# Side-chain swaps in a minibinder against a Nudix hydrolase domain-containing protein

The target is a Nudix hydrolase domain-containing protein from an Acidiferrobacteraceae bacterium.

Target sequence: MPTPTKIAVVVILESPGYWLMLKRSHPPNQGLYTPVGGKIENGESPHAAAIREVQEEAGLQIEVAHYCGLLVDSSPTDYNWICFVYRASVDYFAPPDCNEGTLTWVPIESLATLPTPVTDPYLYPRVLSGQPFFLNALYSKENDLIELTEEISDTRLFPE

Starting binder: MKEYEKVFLAAAIEHVNLMLGLAPFTDELYKKYVLEDPEKGVEYVEEQFKKNGLTEKLKRLFGR

Structure prediction before any mutation:
Amino acid sequence: MPTPTKIAVVVILESPGYWLMLKRSHPPNQGLYTPVGGKIENGESPHAAAIREVQEEAGLQIEVAHYCGLLVDSSPTDYNWICFVYRASVDYFAPPDCNEGTLTWVPIESLATLPTPVTDPYLYPRVLSGQPFFLNALYSKENDLIELTEEISDTRLFPE
Amino acid sequence: MKEYEKVFLAAAIEHVNLMLGLAPFTDELYKKYVLEDPEKGVEYVEEQFKKNGLTEKLKRLFGR
């Protein structure tokens, strides 16, 4: 039986030259770095979820997050997501303790070296450039990436 | 309107607003145009696709 697709947000918090990244302590993606984020709650807008997740995970109240694009993950397993990607510029603050993992300010030039979900190396350059995106990722039953398409431009990003 | 359809309507509005350089899609507007009156949300998206020459591809991607 396929599991329901999960609907989530991620929020890329940026101070000059740095992104706030979460090294995850628990599945899914345990040990990988992601932006803060989480599932959208009933009746909650994606933007409201972005604001709430930043408060919950990073202890920071923001008023606005800027939409960047959409990532859709599809697989025959339980890895099925629709993820709204947001960005927000913030002043530096010392990251609080977080039950979801370890928050770290990572230099933007170091992002490519982080262990991340397989789609994130394609996503982050588009966030940085401000290029709108709709990424559509297909996975095998072994959770290997089969295909990644940027749907607005109709460009196959993987395999090249 | 089914739950996944509301999700893609919200995404469509966010994409349209991003492409037009408009302010983020606020909670008040989400409640009004996705939850309470999704037909108005659909009308907005369709009008912007037509008026601004957005492609049939975008309509199909978000109208699934």

All structures and binding effects here are computed, not measured.

## A11Y

In the first parent, the starting binder, A11 of helix 1 rests against target L70 and F84. Predicted affinity after A11Y stands far below the parent's. The mutant has no reliable placement on the target, probably because tyrosine overfills a space suited to a methyl group.

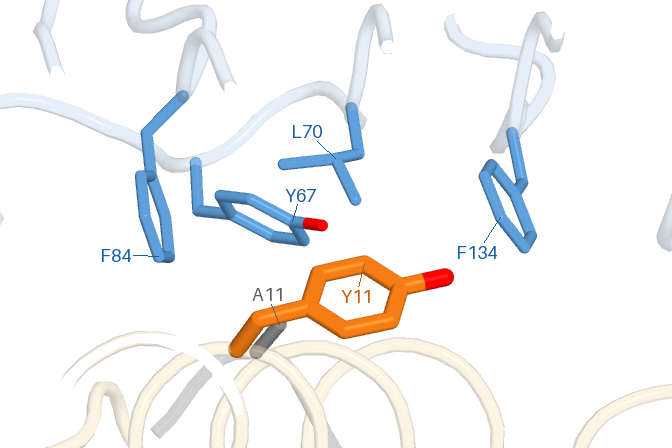
A11Y near target Y67, L70, F84 and F134, with the old side chain gray, the new one orange and target residues blue. In every panel, a dashed line is a polar contact in that particular model; the description keeps to bonds found in a majority of the models.

## E14D and L58I

Binder E14 touches target Y67 and hydrogen-bonds to Y86, while L58 in helix 4 meets target I152. The computed affinity conferred by E14D and L58I trails the parent's badly. No dependable complex emerges. The shorter aspartate may fail to reach Y86, though either swap could be responsible.

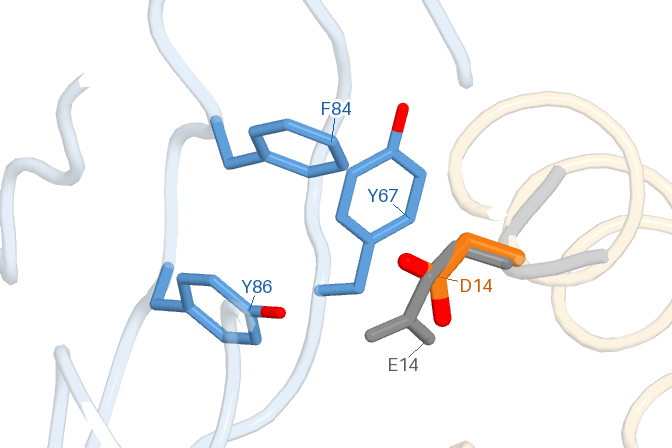
E14D beside target Y67, F84 and Y86.

## L18F and L35F

Binder L18 lies against target Y67, C68 and P132, and L35 in helix 2 against target G43. The modeled complex suggests that L18F with L35F loosens binding. F18 keeps the same partners, but F35 loses G43, which may outweigh new contacts made by binder P24 and D27.

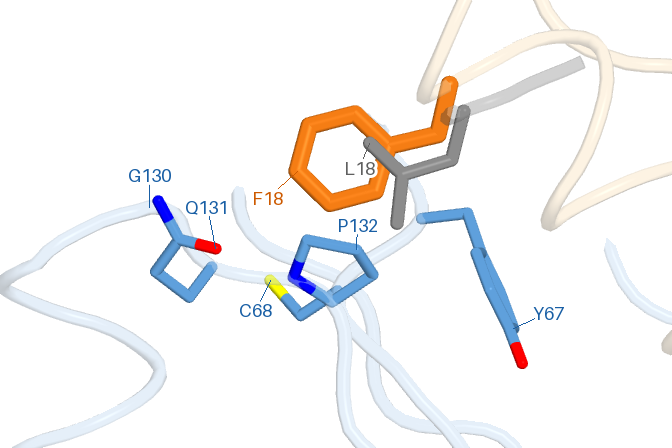
L18F among target Y67, C68 and P132.

## V7A

V7 in binder helix 1 contacts target I7, I82 and F84. Our calculations indicate that V7A favors complex formation, and this mutant becomes the parent. Alanine keeps those partners, so it may let the helix sit more comfortably on this hydrophobic patch.

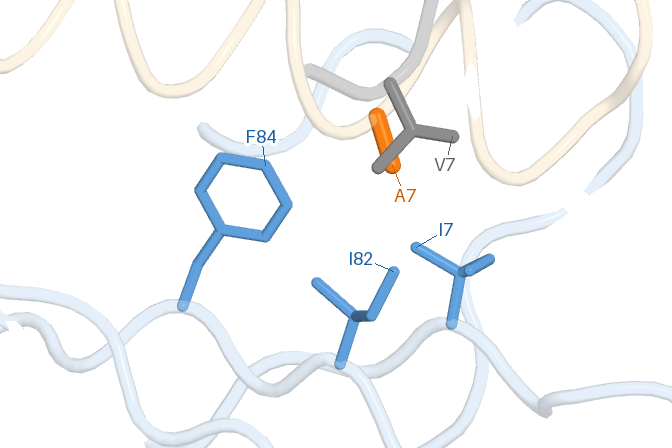
V7A facing target I7, I82 and F84.

## A7I and A11Y

Binder A7 touches target I7, I82 and F84, and binder A11 touches L70 and F84. Predicted binding under A7I and A11Y is severely impaired. The mutant cannot be placed with confidence. Tyrosine did the same alone in the earlier parent, so this says little about isoleucine.

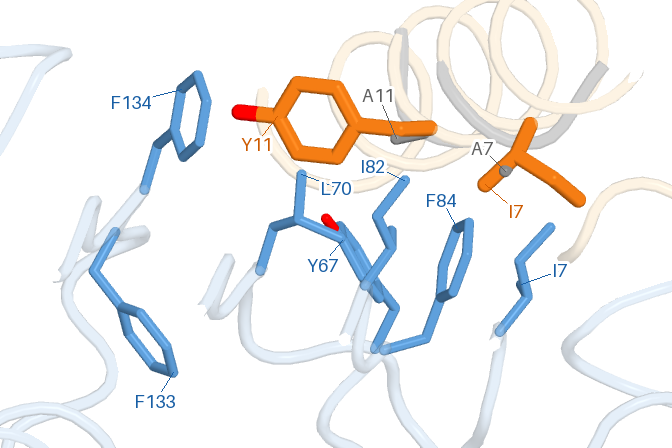
A7I and A11Y near target I7, L70, I82 and F84.

## A11Y with A7 retained

Binder A11 still faces target L70 and F84, one turn from the small A7. Modeled affinity after A11Y alone stands far below the parent's. Again no trustworthy complex forms, suggesting that trimming position 7 makes no room for a ring at 11.

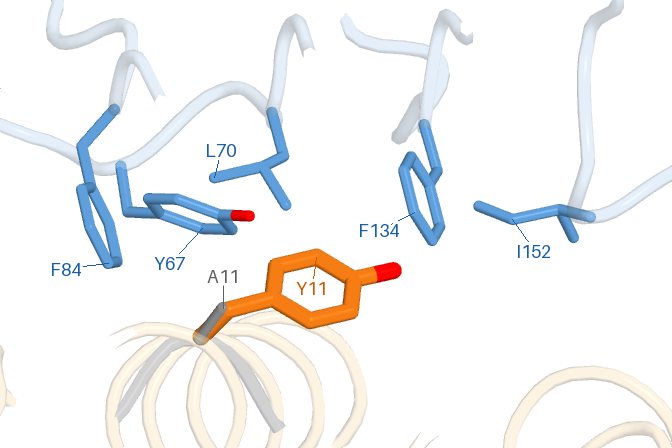
A11Y near target L70, F84, F134 and I152.

## L58Q

In this parent, binder L58 has no lasting target contact. The predicted affinity conferred by L58Q roughly equals the parent's, and the swap is not kept. Glutamine only grazes target I152, so the position is probably peripheral enough to accept a polar group.

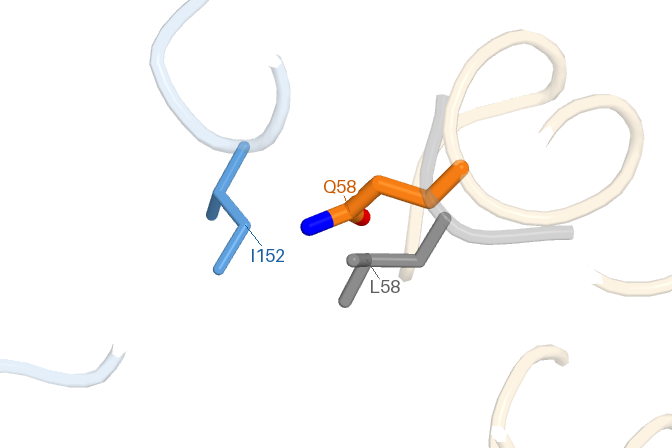
L58Q beside target I152.

## Y30F and L35A

In binder helix 2, Y30 covers target E44, S45 and P46, and L35 meets target G43. The modeled complex suggests that Y30F with L35A weakens binding. F30 holds the same contacts, but A35 loses G43 and binder A7 loses target F84. The shortened side chain, the missing hydroxyl or both may be to blame.

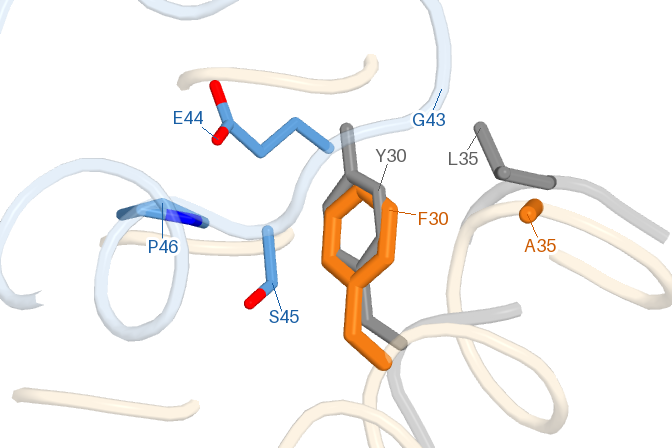
Y30F and L35A along target G43, E44, S45 and P46.

## H15F and L61R

Binder H15 touches and hydrogen-bonds to target Y67, while L61 in helix 4 contacts target F134 and E151. Our calculations indicate that H15F with L61R is about neutral toward complex formation, so the parent stays.

F15 shifts to target P132 and I152, while R61 touches P132 and hydrogen-bonds to the target G130 backbone. Binder F62 gains target Q131 and P132, and binder L18 loses C68. Gains and losses plausibly cancel.

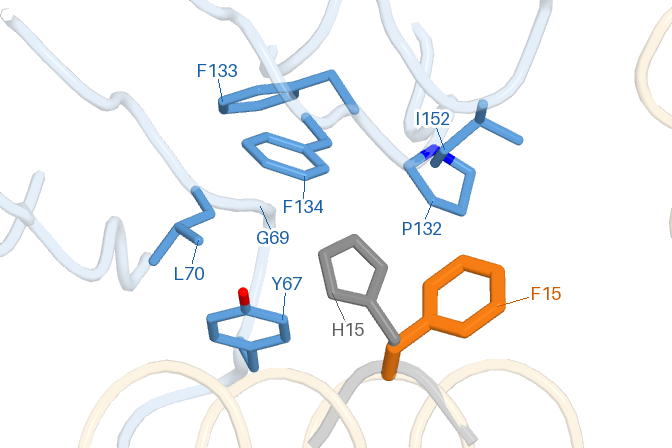
H15F near target Y67, P132 and I152.

## L22K and F25I

In the binder loop after helix 1, L22 has no stable target partner and F25 brushes target H47. Predicted binding under L22K and F25I is improved, and both carry forward. K22 makes no steady contact, and I25 only skims target P46 and H47. The contacts do not explain the gain, though lysine may suit a solvent-facing position better.

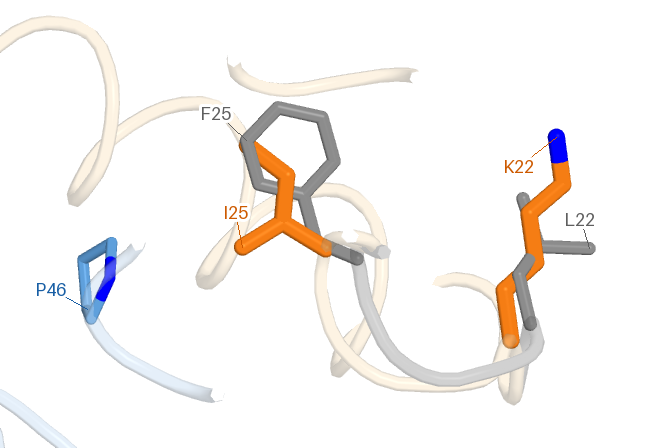
L22K and F25I with target P46.

## A23G and R60K

Binder loop residue A23 has no persistent target contact, and R60 in helix 4 just reaches target E151. Computed affinity after A23G and R60K stands above the parent's, making this mutant the new parent. Neither new residue engages the target steadily, although binder E14 now touches target F84. Glycine might relax the loop, but the cause is unclear.

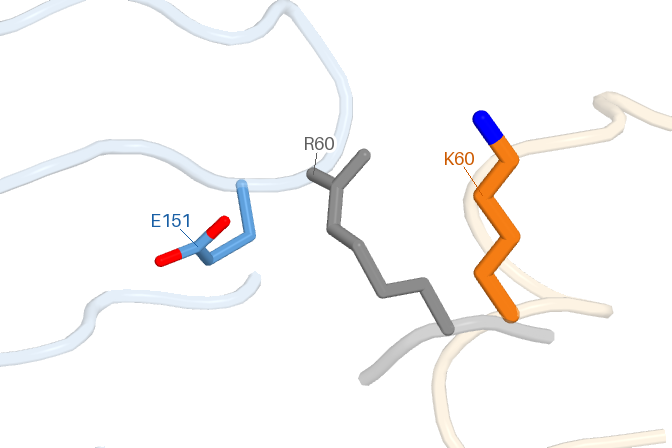
R60K near target E151.

## V16I and K57L

V16 in binder helix 1 lacks a steady target partner, while K57 in helix 4 leans on target E151 and I152. The predicted affinity conferred by V16I and K57L exceeds the parent's, and both are kept.

I16 remains unengaged, while L57 retains the lysine's partners and adds target F134. Binder K60 now forms a salt bridge with target E151 and a hydrogen bond to its backbone. Leucine against an aromatic ring may seat helix 4 better, although a contribution from I16 cannot be excluded.

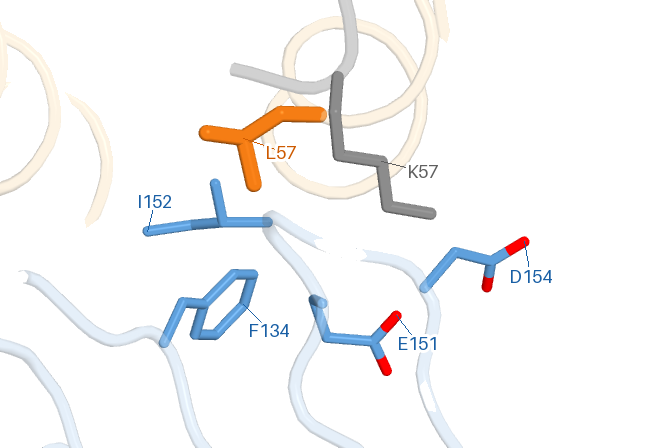
K57L among target F134, E151, I152 and D154.

## A10L

A10 in binder helix 1 nestles against target P46 and F84. The modeled complex suggests that A10L greatly loosens binding. Leucine touches the same residues, but binder E14 no longer rests against target Y86. The extra bulk probably pushes the helix out of place.

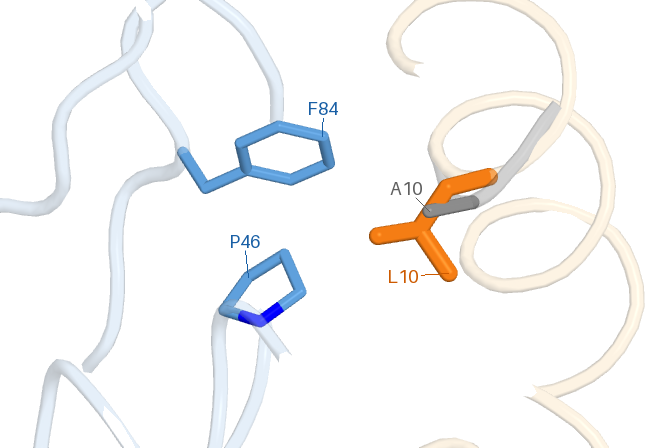
A10L against target P46 and F84.

## E3R and Y30L

Early in binder helix 1, E3 grazes target I7, while binder Y30 spans target E44, S45 and P46. Our calculations indicate that E3R with Y30L strongly disfavors complex formation. R3 contacts target I7 and hydrogen-bonds to the I40 backbone, but L30 keeps only S45. Losing the broad ring is a likely cause, though neither swap is tested alone.

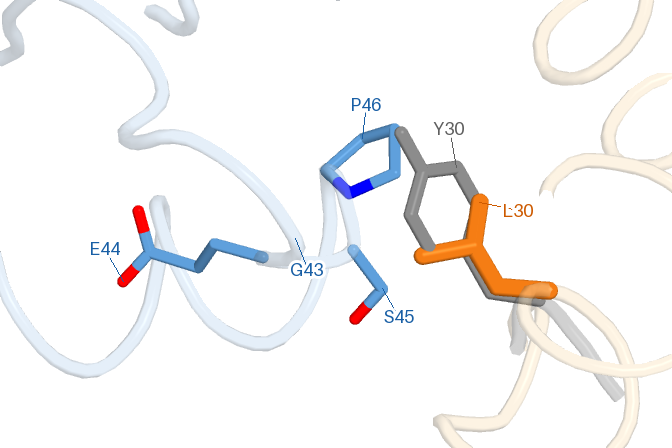
Y30L beside target G43, E44, S45 and P46.

## F8V and K60H

F8 in binder helix 1 covers target L70, V72 and I82, and binder K60 forms salt bridges with target E151 and D154. Predicted binding under F8V and K60H is sharply impaired. V8 scarcely reaches I82, while H60 hydrogen-bonds to E151 without either salt bridge. Lost hydrophobic coverage and lost charge pairing could both contribute.

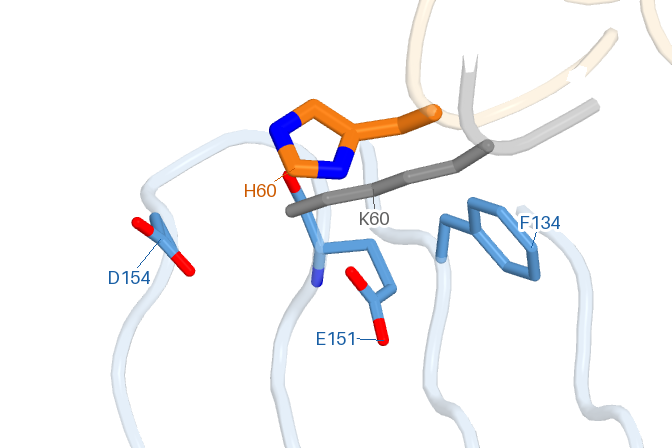
K60H near target F134, E151 and D154.

## A11S and K60G

Binder A11 sits on target L70 and F84, while binder K60 pairs with E151 and D154. Expected affinity after A11S and K60G stands below the parent's. S11 keeps its neighbors, G60 loses contact, and binder L57 slips off target E151. A hydroxyl may suit the nonpolar patch poorly, while glycine removes the charge and may destabilize helix 4.

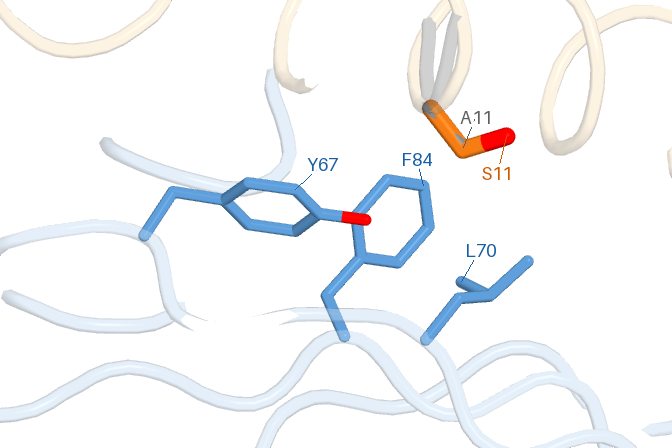
A11S near target Y67, L70 and F84.

## F8M and L57I

Binder F8 contacts target L70, V72 and I82, and binder L57 contacts F134, E151 and I152. The modeled affinity conferred by F8M and L57I trails the parent's. M8 trades V72 for F134, I57 merely brushes I152, and binder K60 loses its hydrogen bond to the E151 backbone. Both replacements are hydrophobic, so shape probably matters at one or both sites.

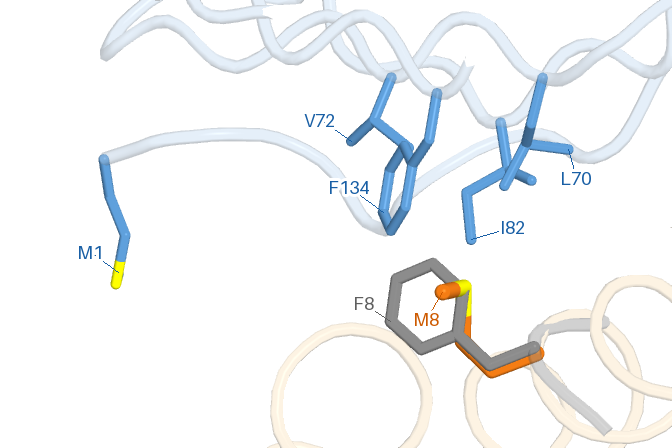
F8M among target L70, V72, I82 and F134.

## What this target wants from a binder

The best design carries V7A, V16I, L22K, A23G, F25I, K57L and R60K. It gives a confidently modeled complex and is predicted to bind far better than the start.

Final binder: MKEYEKAFLAAAIEHINLMLGKGPITDELYKKYVLEDPEKGVEYVEEQFKKNGLTELLKKLFGR

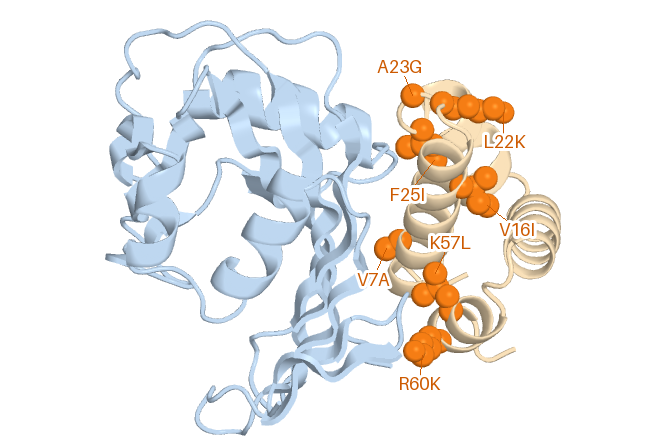
The final complex, with the target pale blue, the binder pale orange and side chains changed from the start as orange spheres.

The predictions favor alanines at binder positions 7, 10 and 11, where helix 1 lies against target F84. Evidence elsewhere comes mostly from paired swaps and is less certain. It supports binder F8 over target L70, V72 and I82, and a glutamate at 14 long enough to reach target Y86.

In helix 2, the predictions favor tyrosine at 30 across target E44 to P46 and leucine at 35 against G43. In helix 4, they favor leucine at 57 beside target F134 and lysine at 60 facing the acidic E151 and D154. Binder positions 15, 58 and 61 appear more tolerant.

Above all, the predictions argue against bulk at 10 or 11. More tentatively, they discourage removing the rings at 8 and 30 or the positive charge at 60.